The target is a Clp ATPase C-terminal domain-containing protein, or possibly one domain of it. The site spans helices, an aspartate-rich stretch of strands and loops, and a C-terminal segment mixing hydrophobic and basic residues.

Target sequence: MDKVARAFRPEFLNRIDETIIFNPLGREELKEIANLMLNELEERLKQKDIVLDVSDDAVNVLCSEGYDPANGARPLKRAIERLIAEPLGEMILEGEIKQGDRVSVDADDKNLITFRNNGFVRKKCS

The binder is an antibody Fv that starts as: VH: EVQLVESGGVLVKPGGSLKLSCAASGFFFNRSVMSWVRQTPEKRLEWVATIFRVDGETYYTDDVKGRFTVSRDNARNNLFLQMSHLRSEDTGIYYCSRLSETIGFQFWGRGTTLTVSS VL: DIQMTQSPTSLSVSVGETVTITCRISENVNDYVAWYQQKEGKSPQLLVYAADNLADGVPSRFSGSGSGTQYSLKINSLQSEDFGNYYCQHIYDVPGTFGGGTKVEIK

Modelled complex:
Amino acid sequence: MDKVARAFRPEFLNRIDETIIFNPLGREELKEIANLMLNELEERLKQKDIVLDVSDDAVNVLCSEGYDPANGARPLKRAIERLIAEPLGEMILEGEIKQGDRVSVDADDKNLITFRNNGFVRKKCS
Amino acid sequence: EVQLVESGGVLVKPGGSLKLSCAASGFFFNRSVMSWVRQTPEKRLEWVATIFRVDGETYYTDDVKGRFTVSRDNARNNLFLQMSHLRSEDTGIYYCSRLSETIGFQFWGRGTTLTVSS
Amino acid sequence: DIQMTQSPTSLSVSVGETVTITCRISENVNDYVAWYQQKEGKSPQLLVYAADNLADGVPSRFSGSGSGTQYSLKINSLQSEDFGNYYCQHIYDVPGTFGGGTKVEIK
Repeated sequence: MDKVARAFRPEFLNRIDETIIFNPLGREELKEIANLMLNELEERLKQKDIVLDVSDDAVNVLCSEGYDPANGARPLKRAIERLIAEPLGEMILEGEIKQGDRVSVDADDKNLITFRNNGFVRKKCS
Repeated sequence: EVQLVESGGVLVKPGGSLKLSCAASGFFFNRSVMSWVRQTPEKRLEWVATIFRVDGETYYTDDVKGRFTVSRDNARNNLFLQMSHLRSEDTGIYYCSRLSETIGFQFWGRGTTLTVSS
Repeated sequence: DIQMTQSPTSLSVSVGETVTITCRISENVNDYVAWYQQKEGKSPQLLVYAADNLADGVPSRFSGSGSGTQYSLKINSLQSEDFGNYYCQHIYDVPGTFGGGTKVEIK
């Protein structure tokens, strides 16, 4: 619990938000910021032996949820926390995700974020 | 908005080599799982190869292991299939597709035709 | 390897008839099944994903159903533009395999 909760703390995301607060954000800029935030999350989890793999479809959903040009990157940061970090944390706490797992984060055509543990490629046994 | 354009398919003699290309646009290529799917003259669809977004892991159907190499250039949004030791059984239309692990192959290119014949 | 057995191999039907295509799978794929339509000279197009979800723009006369090891695609009141080849596919793991196809042609 404590390690996972600290891993998903918003301190990292807050530093990014502070960097960008001066500029109104367009949708193209928001997508690049989402990419940076997700890269850092993915790298942090990889250092803890969890591969997090967030697709382009998921990025599009996050950007739609977090698009508010008047408020900078804060709504995007909250979308990533709500739609990715919090559900992922719950799955780790409940034992659905363990060290060595790969978690794919994707979206369906109804704009719902989906999670697939040890998905598509990782389940092939030799 | 999503566009996938395959190229490079030609007539090649058995044992030959060929590189197929796919130009992609309209999405974050570097966050997409990309695949090659071929259609035989008998109209069967066969999954050929997949390259993943994290670590660039690659997977192949057994028939092509050791002969085909899938690769990507994320800077130019290009997917490639390097083929060697071509056989007549490799004849078909080769499609580039973006794979969604939730949906499947939602977007397909137009295909490029490879013929392996003497 | 997961085996996909698609039946029938071909159907000869008239406009307005109802068609059902079945895909039997050698193991449980947890509804990770897609259906594709391919018209002559065109690329395949997604019809159904996750067993029973229609892809955007697909007419409501198409429906998917099934679970576990057996899945079906149904075309109610077939239209002239529906003739072509149909394929099931699992995307449960790699390599995802396709069924052998079903040719639906005019009677």

The structures and outcomes here are all computed, so treat them as plausible predictions that no measurement has checked. Binder residues carry H: (heavy) or L: (light) and are numbered sequentially along each chain, while target residues have no prefix. Each variant is built on the template, the best design so far.

## Variant 1: H:S100→D, L:Y32→F

H:S100 in CDR-H3 hydrogen-bonds to D106, and L:Y32 in CDR-L1 rests against R116. With both mutations, predicted association is strongly disfavored relative to the template. No reliable binding pose emerges. Placing a carboxylate beside D106 probably causes repulsion, although the lost tyrosine hydroxyl could contribute.

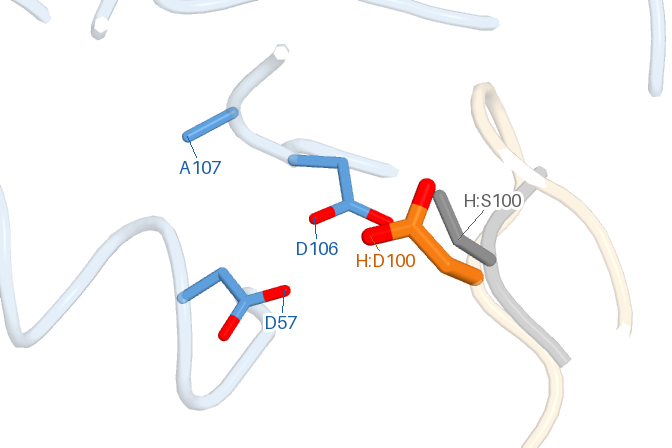
H:S100→D near D57, D106 and A107, with the old side chain gray, the new one orange and target residues blue. Each close-up shows one of several predicted models, with close polar atoms joined by dashes; some don't hold up in repeat predictions, and the text doesn't count them.

## Variant 2: H:R53→L, H:L99→V

H:R53 in CDR-H2 forms a salt bridge with D53, and H:L99 in CDR-H3 contacts F120. With these mutations, the modelled complex seems about as tightly bound, and the template stays. H:L53 still touches D53, H:V99 hardly reaches F120, and H:T102 gains a backbone hydrogen bond to D106. Either the lost contacts matter little or that bond compensates.

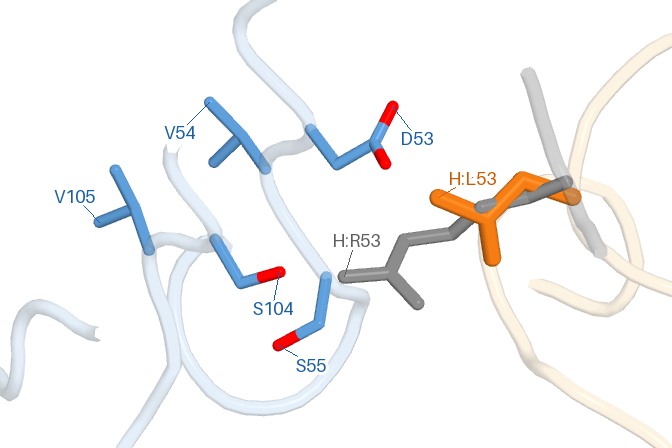
H:R53→L beside target residues D53, V54 and S55.

## Variant 3: H:S100→G, L:I91→L

H:S100 bonds to D106, while L:I91 in CDR-L3 contacts F120 and hydrogen-bonds to R116 through its backbone. There is reason to expect that this pair makes binding much weaker. The binder can no longer be placed with confidence. Glycine may loosen CDR-H3, or leucine may fit poorly against F120.

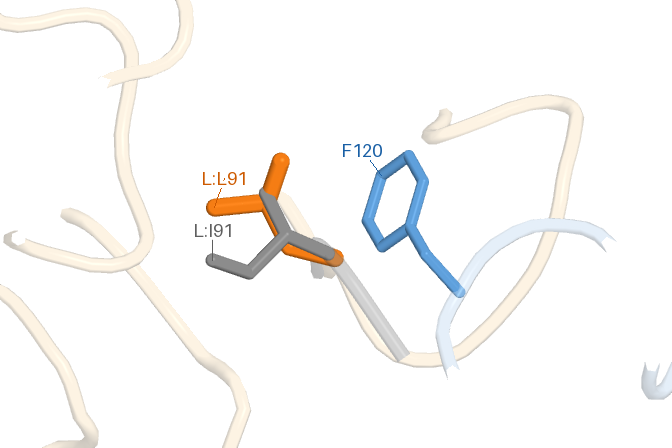
L:I91→L near F120, with the variant overlaid on the template's pose.

## Variant 4: H:R31→D

H:R31 in CDR-H1 pairs with E42, hydrogen-bonds to N35, N39 and the backbones of V54 and D56, and lies against L38 and S55. With aspartate there, the binder is predicted to bind far less tightly. The model finds no convincing pose. A short acid presumably cannot span this network and would repel E42 and D56.

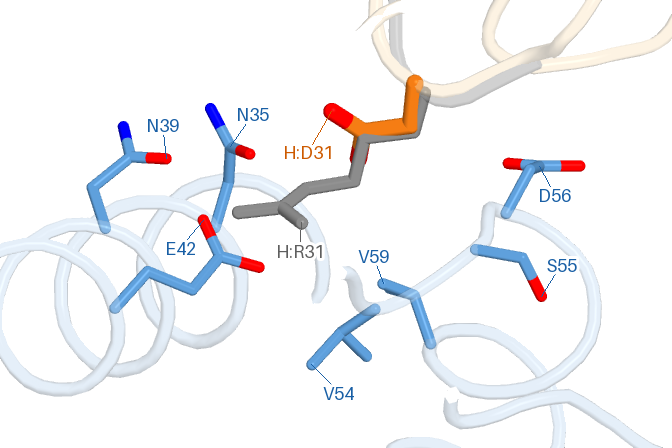
H:R31→D overlaid on the template's pose, among N35, N39, E42 and D56.

## Variant 5: H:V54→L, H:Y59→D, L:P95→E

In CDR-H2, H:V54 grazes V51 and H:Y59 sits against V121, while L:P95 in CDR-L3 just reaches K124. For this triple mutant, computed association is disfavored relative to the template. L:E95 gains a salt bridge to K123, but H:D59 leaves V121 and H:T102 leaves D108. H:L54 remains marginal. The lost packing may outweigh the new charge pair.

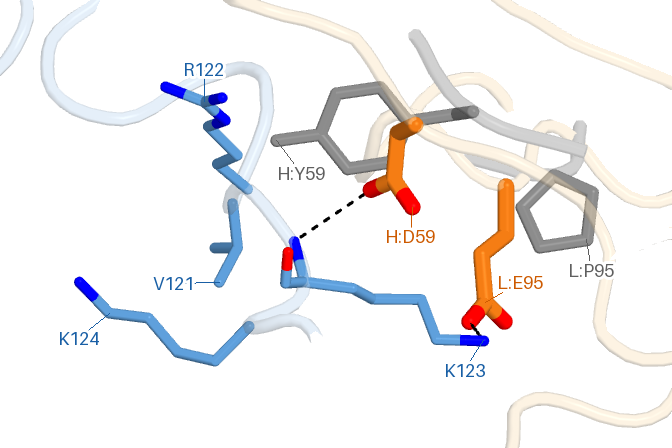
H:Y59→D and L:P95→E with V121, R122, K123 and K124.

## Variant 6: H:F28→Y, H:Y59→K, L:L54→Y

H:F28 in CDR-H1 lies against K31, D56 and V59, H:Y59 contacts V121, and L:L54 in CDR-L2 skims D109. With these mutations, the modelled complex seems more loosely bound. H:Y28 keeps D56 but trades K31 and V59 for N35, H:K59 has no stable partner, and L:Y54 still only skims D109. Losing the ring against V121 is again a plausible cause.

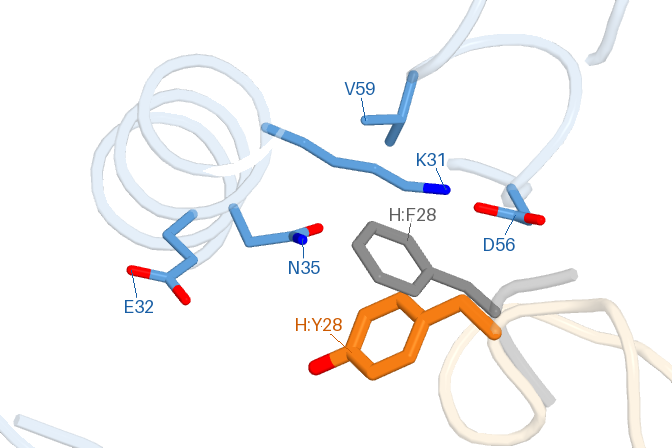
H:F28→Y among K31, N35, D56 and V59.

## Variant 7: H:F28→K, H:V54→L, L:Y49→H

H:F28 contacts K31, D56 and V59, H:V54 grazes V51, and framework residue L:Y49 hydrogen-bonds to D109. These mutations together are expected to weaken binding. H:K28 retains only D56, and L:H49 touches D109 without the hydrogen bond. Closer contact between H:L54 and V51 apparently fails to cover those losses.

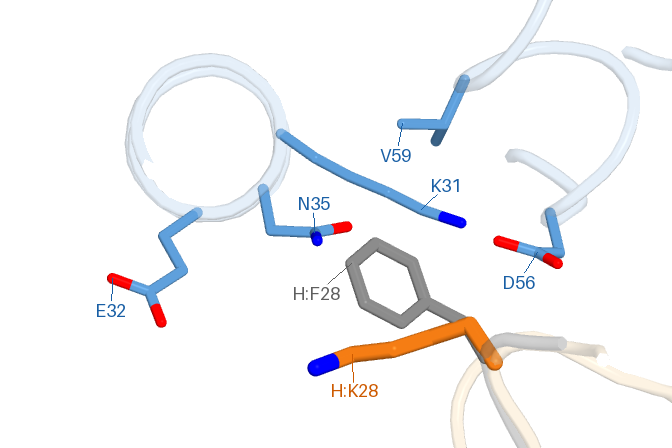
H:F28→K with K31, D56 and V59.

## Variant 8: L:V94→Q, L:P95→D

L:V94 in CDR-L3 lies against F120 and shares a backbone hydrogen bond with it, while L:P95 brushes K124. With both replaced, the binder is predicted to bind about as tightly, so neither mutation is kept. L:Q94 preserves the F120 contacts and bonds to the R122 backbone, and L:D95 pairs with K124. These polar additions may only repay the cost of shedding water.

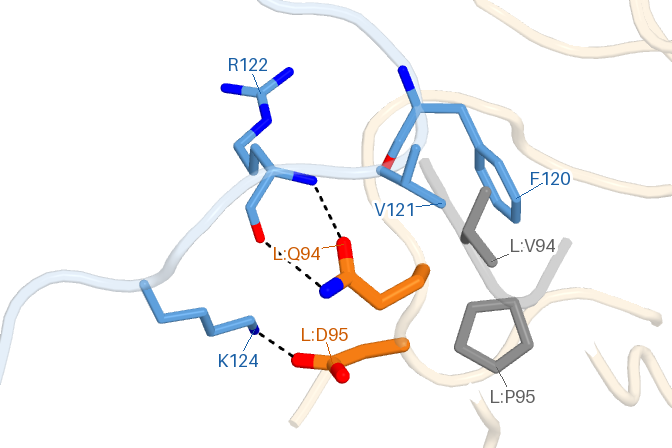
L:V94→Q and L:P95→D near F120, R122 and K124.

## Variant 9: L:Y92→K

L:Y92 in CDR-L3 hydrogen-bonds to R116 through its backbone. For the lysine variant, predicted association is on par with the template, which stays. The bond survives, as one would expect of a main-chain contact, and the ring seems to add little here.

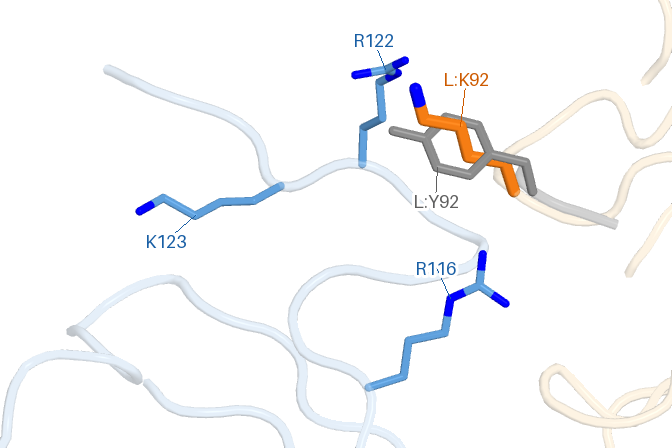
L:Y92→K near R116, R122 and K123.

## Variant 10: H:F28→Y

H:F28, which contacts K31, D56 and V59, now changes alone. With tyrosine, the modelled complex seems just as tightly bound, and the template is unchanged. The ring settles against N35 and D56, keeping its backbone bond to D56. This suggests that variant 6 suffered from its other mutations, most plausibly H:Y59→K.

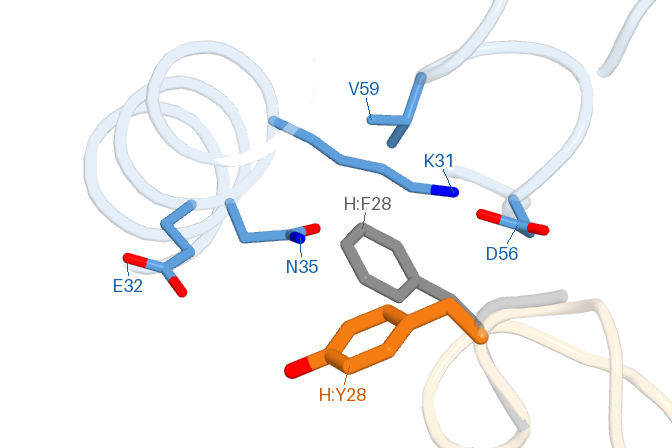
H:F28→Y with K31, E32, N35, D56 and V59.

## Variant 11: H:Q106→K, L:D93→T

H:Q106 in CDR-H3 has no lasting target contact, and L:D93 in CDR-L3 only brushes F120. There is reason to expect that this pair makes binding stronger, and it becomes the template. H:K106 forms a salt bridge with D109, and L:T93 meets V121. L:Y49 and L:D56 also gain hydrogen bonds at D109, though H:R31 loses its bond to the N35 backbone. Better charge matching at the acidic loop is a reasonable explanation, but neither mutation is tested alone.

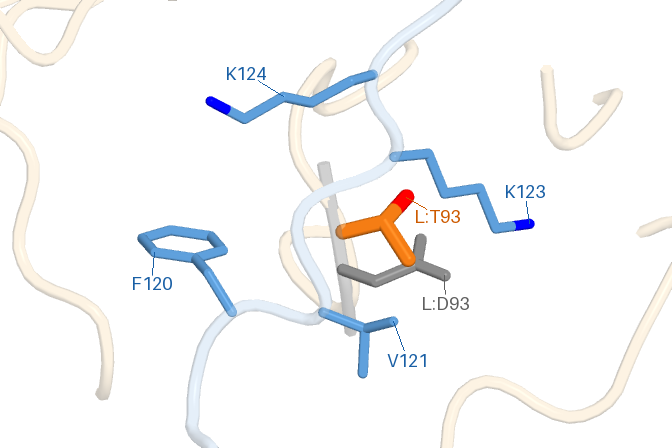
L:D93→T beside F120, V121, K123 and K124.

## Variant 12: H:F28→V, H:R98→N

In this template H:F28 contacts K31, E32, N35, D56 and V59, while H:R98 in CDR-H3 forms salt bridges with D56 and D57. With these mutations, the binder is predicted to bind far less tightly. H:V28 reaches only K31 and D56, and H:N98 finds no consistent partner. Losing both aromatic packing and positive charge around D56 probably explains the drop.

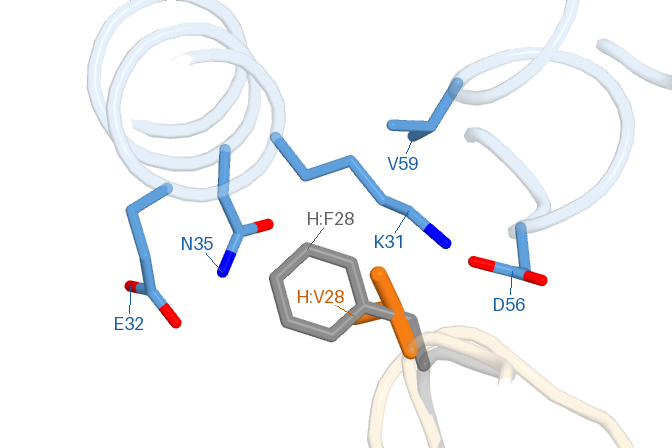
H:F28→V among K31, E32, N35, D56 and V59.

## Variant 13: H:F28→L, H:Y59→K, L:N53→S

H:F28 covers that same patch, H:Y59 now rests on R122, and L:N53 in CDR-L2 has no regular contact. For this variant, computed association is disfavored relative to the template. H:L28 touches only K31 and D56 and loses its backbone bond, while H:K59 and L:S53 scarcely reach the target. H:F52, H:L99 and H:E101 all lose their packing against F120, so removing the rings may unsettle the wider interface.

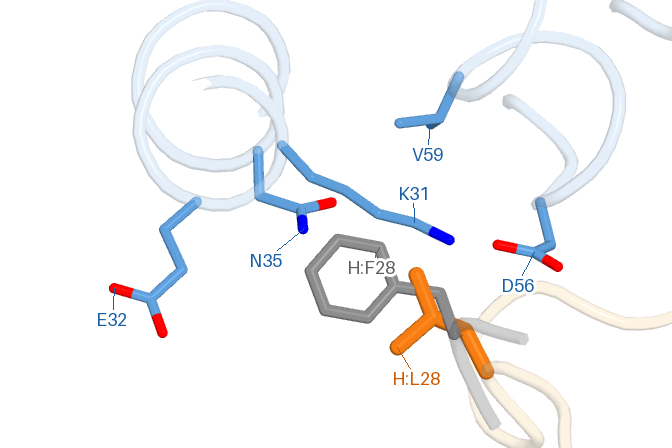
H:F28→L near K31, N35, D56 and V59.

## Variant 14: H:E101→T

H:E101 in CDR-H3 hydrogen-bonds to S104, contacts F120, and uses its backbone to bond to D106 and R116. With threonine, the modelled complex seems more tightly bound, and the mutation is carried forward. H:T101 keeps the backbone bonds, fits against S104 and F120, and adds a hydrogen bond to D106. Elsewhere, H:R31 regains the N35 backbone and H:E57 pairs with R102. The likely benefit is that a hydroxyl donor replaces a negative charge beside D106.

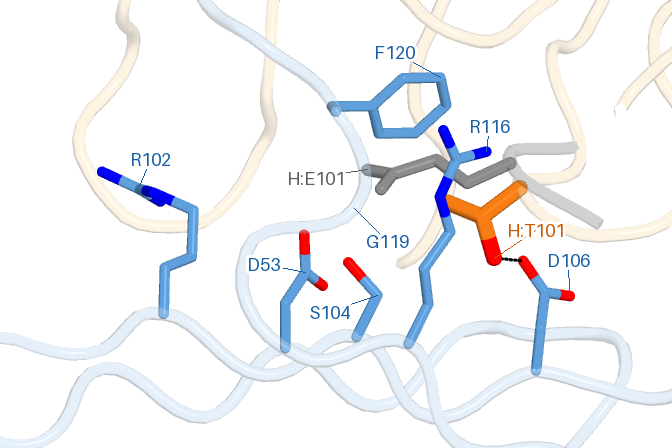
H:E101→T with S104, D106, R116 and F120.

## Variant 15: H:V54→M, H:S100→N, L:Y92→D

Here H:V54 contacts V51 and D53, H:S100 only grazes D106 and A107, and L:Y92 makes backbone bonds to R116 and V121. These mutations are expected to strengthen binding, and all enter the template. H:M54 lies against E42 and D53, and H:N100 hydrogen-bonds to D57, D106 and the A107 backbone. L:D92 gives up V121 but forms salt bridges with R116 and R122. An amide among acids and an acid among arginines both make chemical sense, though their shares cannot be separated.

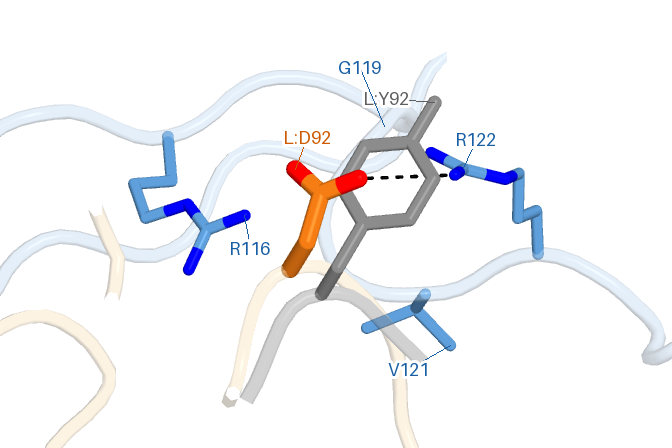
L:Y92→D near R116, V121 and R122.

## Variant 16: H:R31→F, H:Y59→W, L:T93→V

H:R31 holds its polar network around N35, N39 and E42, H:Y59 contacts V121, and L:T93 touches R122. With these mutations, the binder is predicted to bind much less tightly. H:F31 is left with N35 packing and the D56 backbone bond, H:W59 has no steady partner, and L:V93 shifts to K123. Given variant 4, losing the arginine is the leading suspect, since phenylalanine supplies neither charge nor side-chain hydrogen bonds.

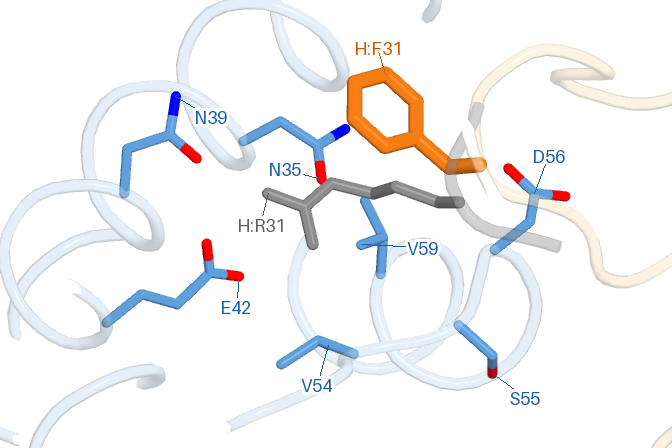
H:R31→F among N35, N39, E42 and D56.

## Variant 17: L:V94→A

L:V94 contacts F120 and bonds to its backbone. For the alanine variant, predicted association is on par with the template, which is retained. Alanine keeps both interactions, although L:D92 loses its bridge to R122. Together with variant 8, this suggests the backbone matters more here than the side chain.

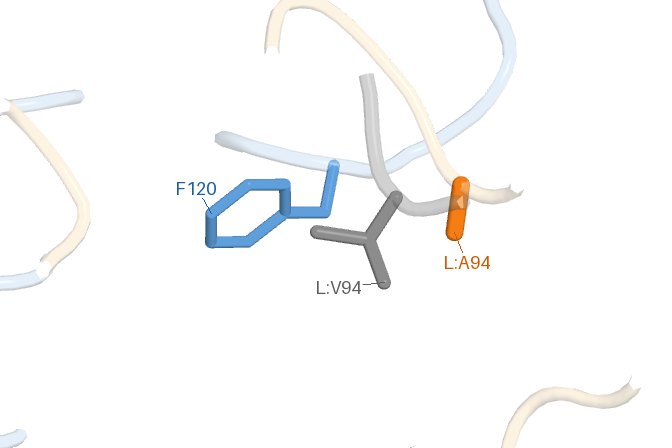
L:V94→A beside F120.

## The resulting design

The best design is variant 15, which is predicted to bind far better than the start. It carries H:V54→M, H:S100→N, H:E101→T, H:Q106→K, L:Y92→D and L:D93→T.

Final sequence: VH: EVQLVESGGVLVKPGGSLKLSCAASGFFFNRSVMSWVRQTPEKRLEWVATIFRMDGETYYTDDVKGRFTVSRDNARNNLFLQMSHLRSEDTGIYYCSRLNTTIGFKFWGRGTTLTVSS VL: DIQMTQSPTSLSVSVGETVTITCRISENVNDYVAWYQQKEGKSPQLLVYAADNLADGVPSRFSGSGSGTQYSLKINSLQSEDFGNYYCQHIDTVPGTFGGGTKVEIK

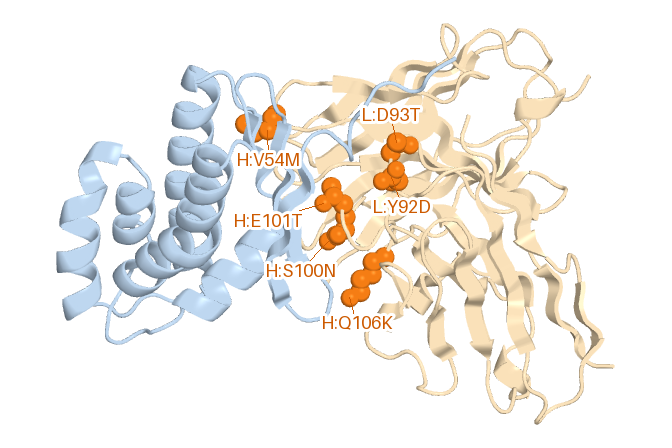
The final complex, with the target pale blue, the binder pale orange and side chains that differ from the start as orange spheres.

## What this target wants

The predictions favor positive charge and neutral hydrogen-bond donors against the target's acidic surface. That means arginine at H:31 for N35, N39 and E42, and threonine at H:101 for D106. Combined mutations also support arginine at H:98, asparagine at H:100 and lysine at H:106. The basic patch at R116 and R122 appears to suit aspartate at L:92.

For packing, they favor phenylalanine or tyrosine at H:28 and tyrosine at H:59, with F120 enclosed by H:F52, H:L99, H:T101 and L:V94. Position L:94 tolerates different side chains while its backbone bond persists.

The changes to avoid are replacing H:R31 and, less certainly, putting aspartate or glycine at H:100, removing the charge at H:98, or giving up the rings at H:28 and H:59. Variants adding salt bridges to K123 or K124 show no predicted gain.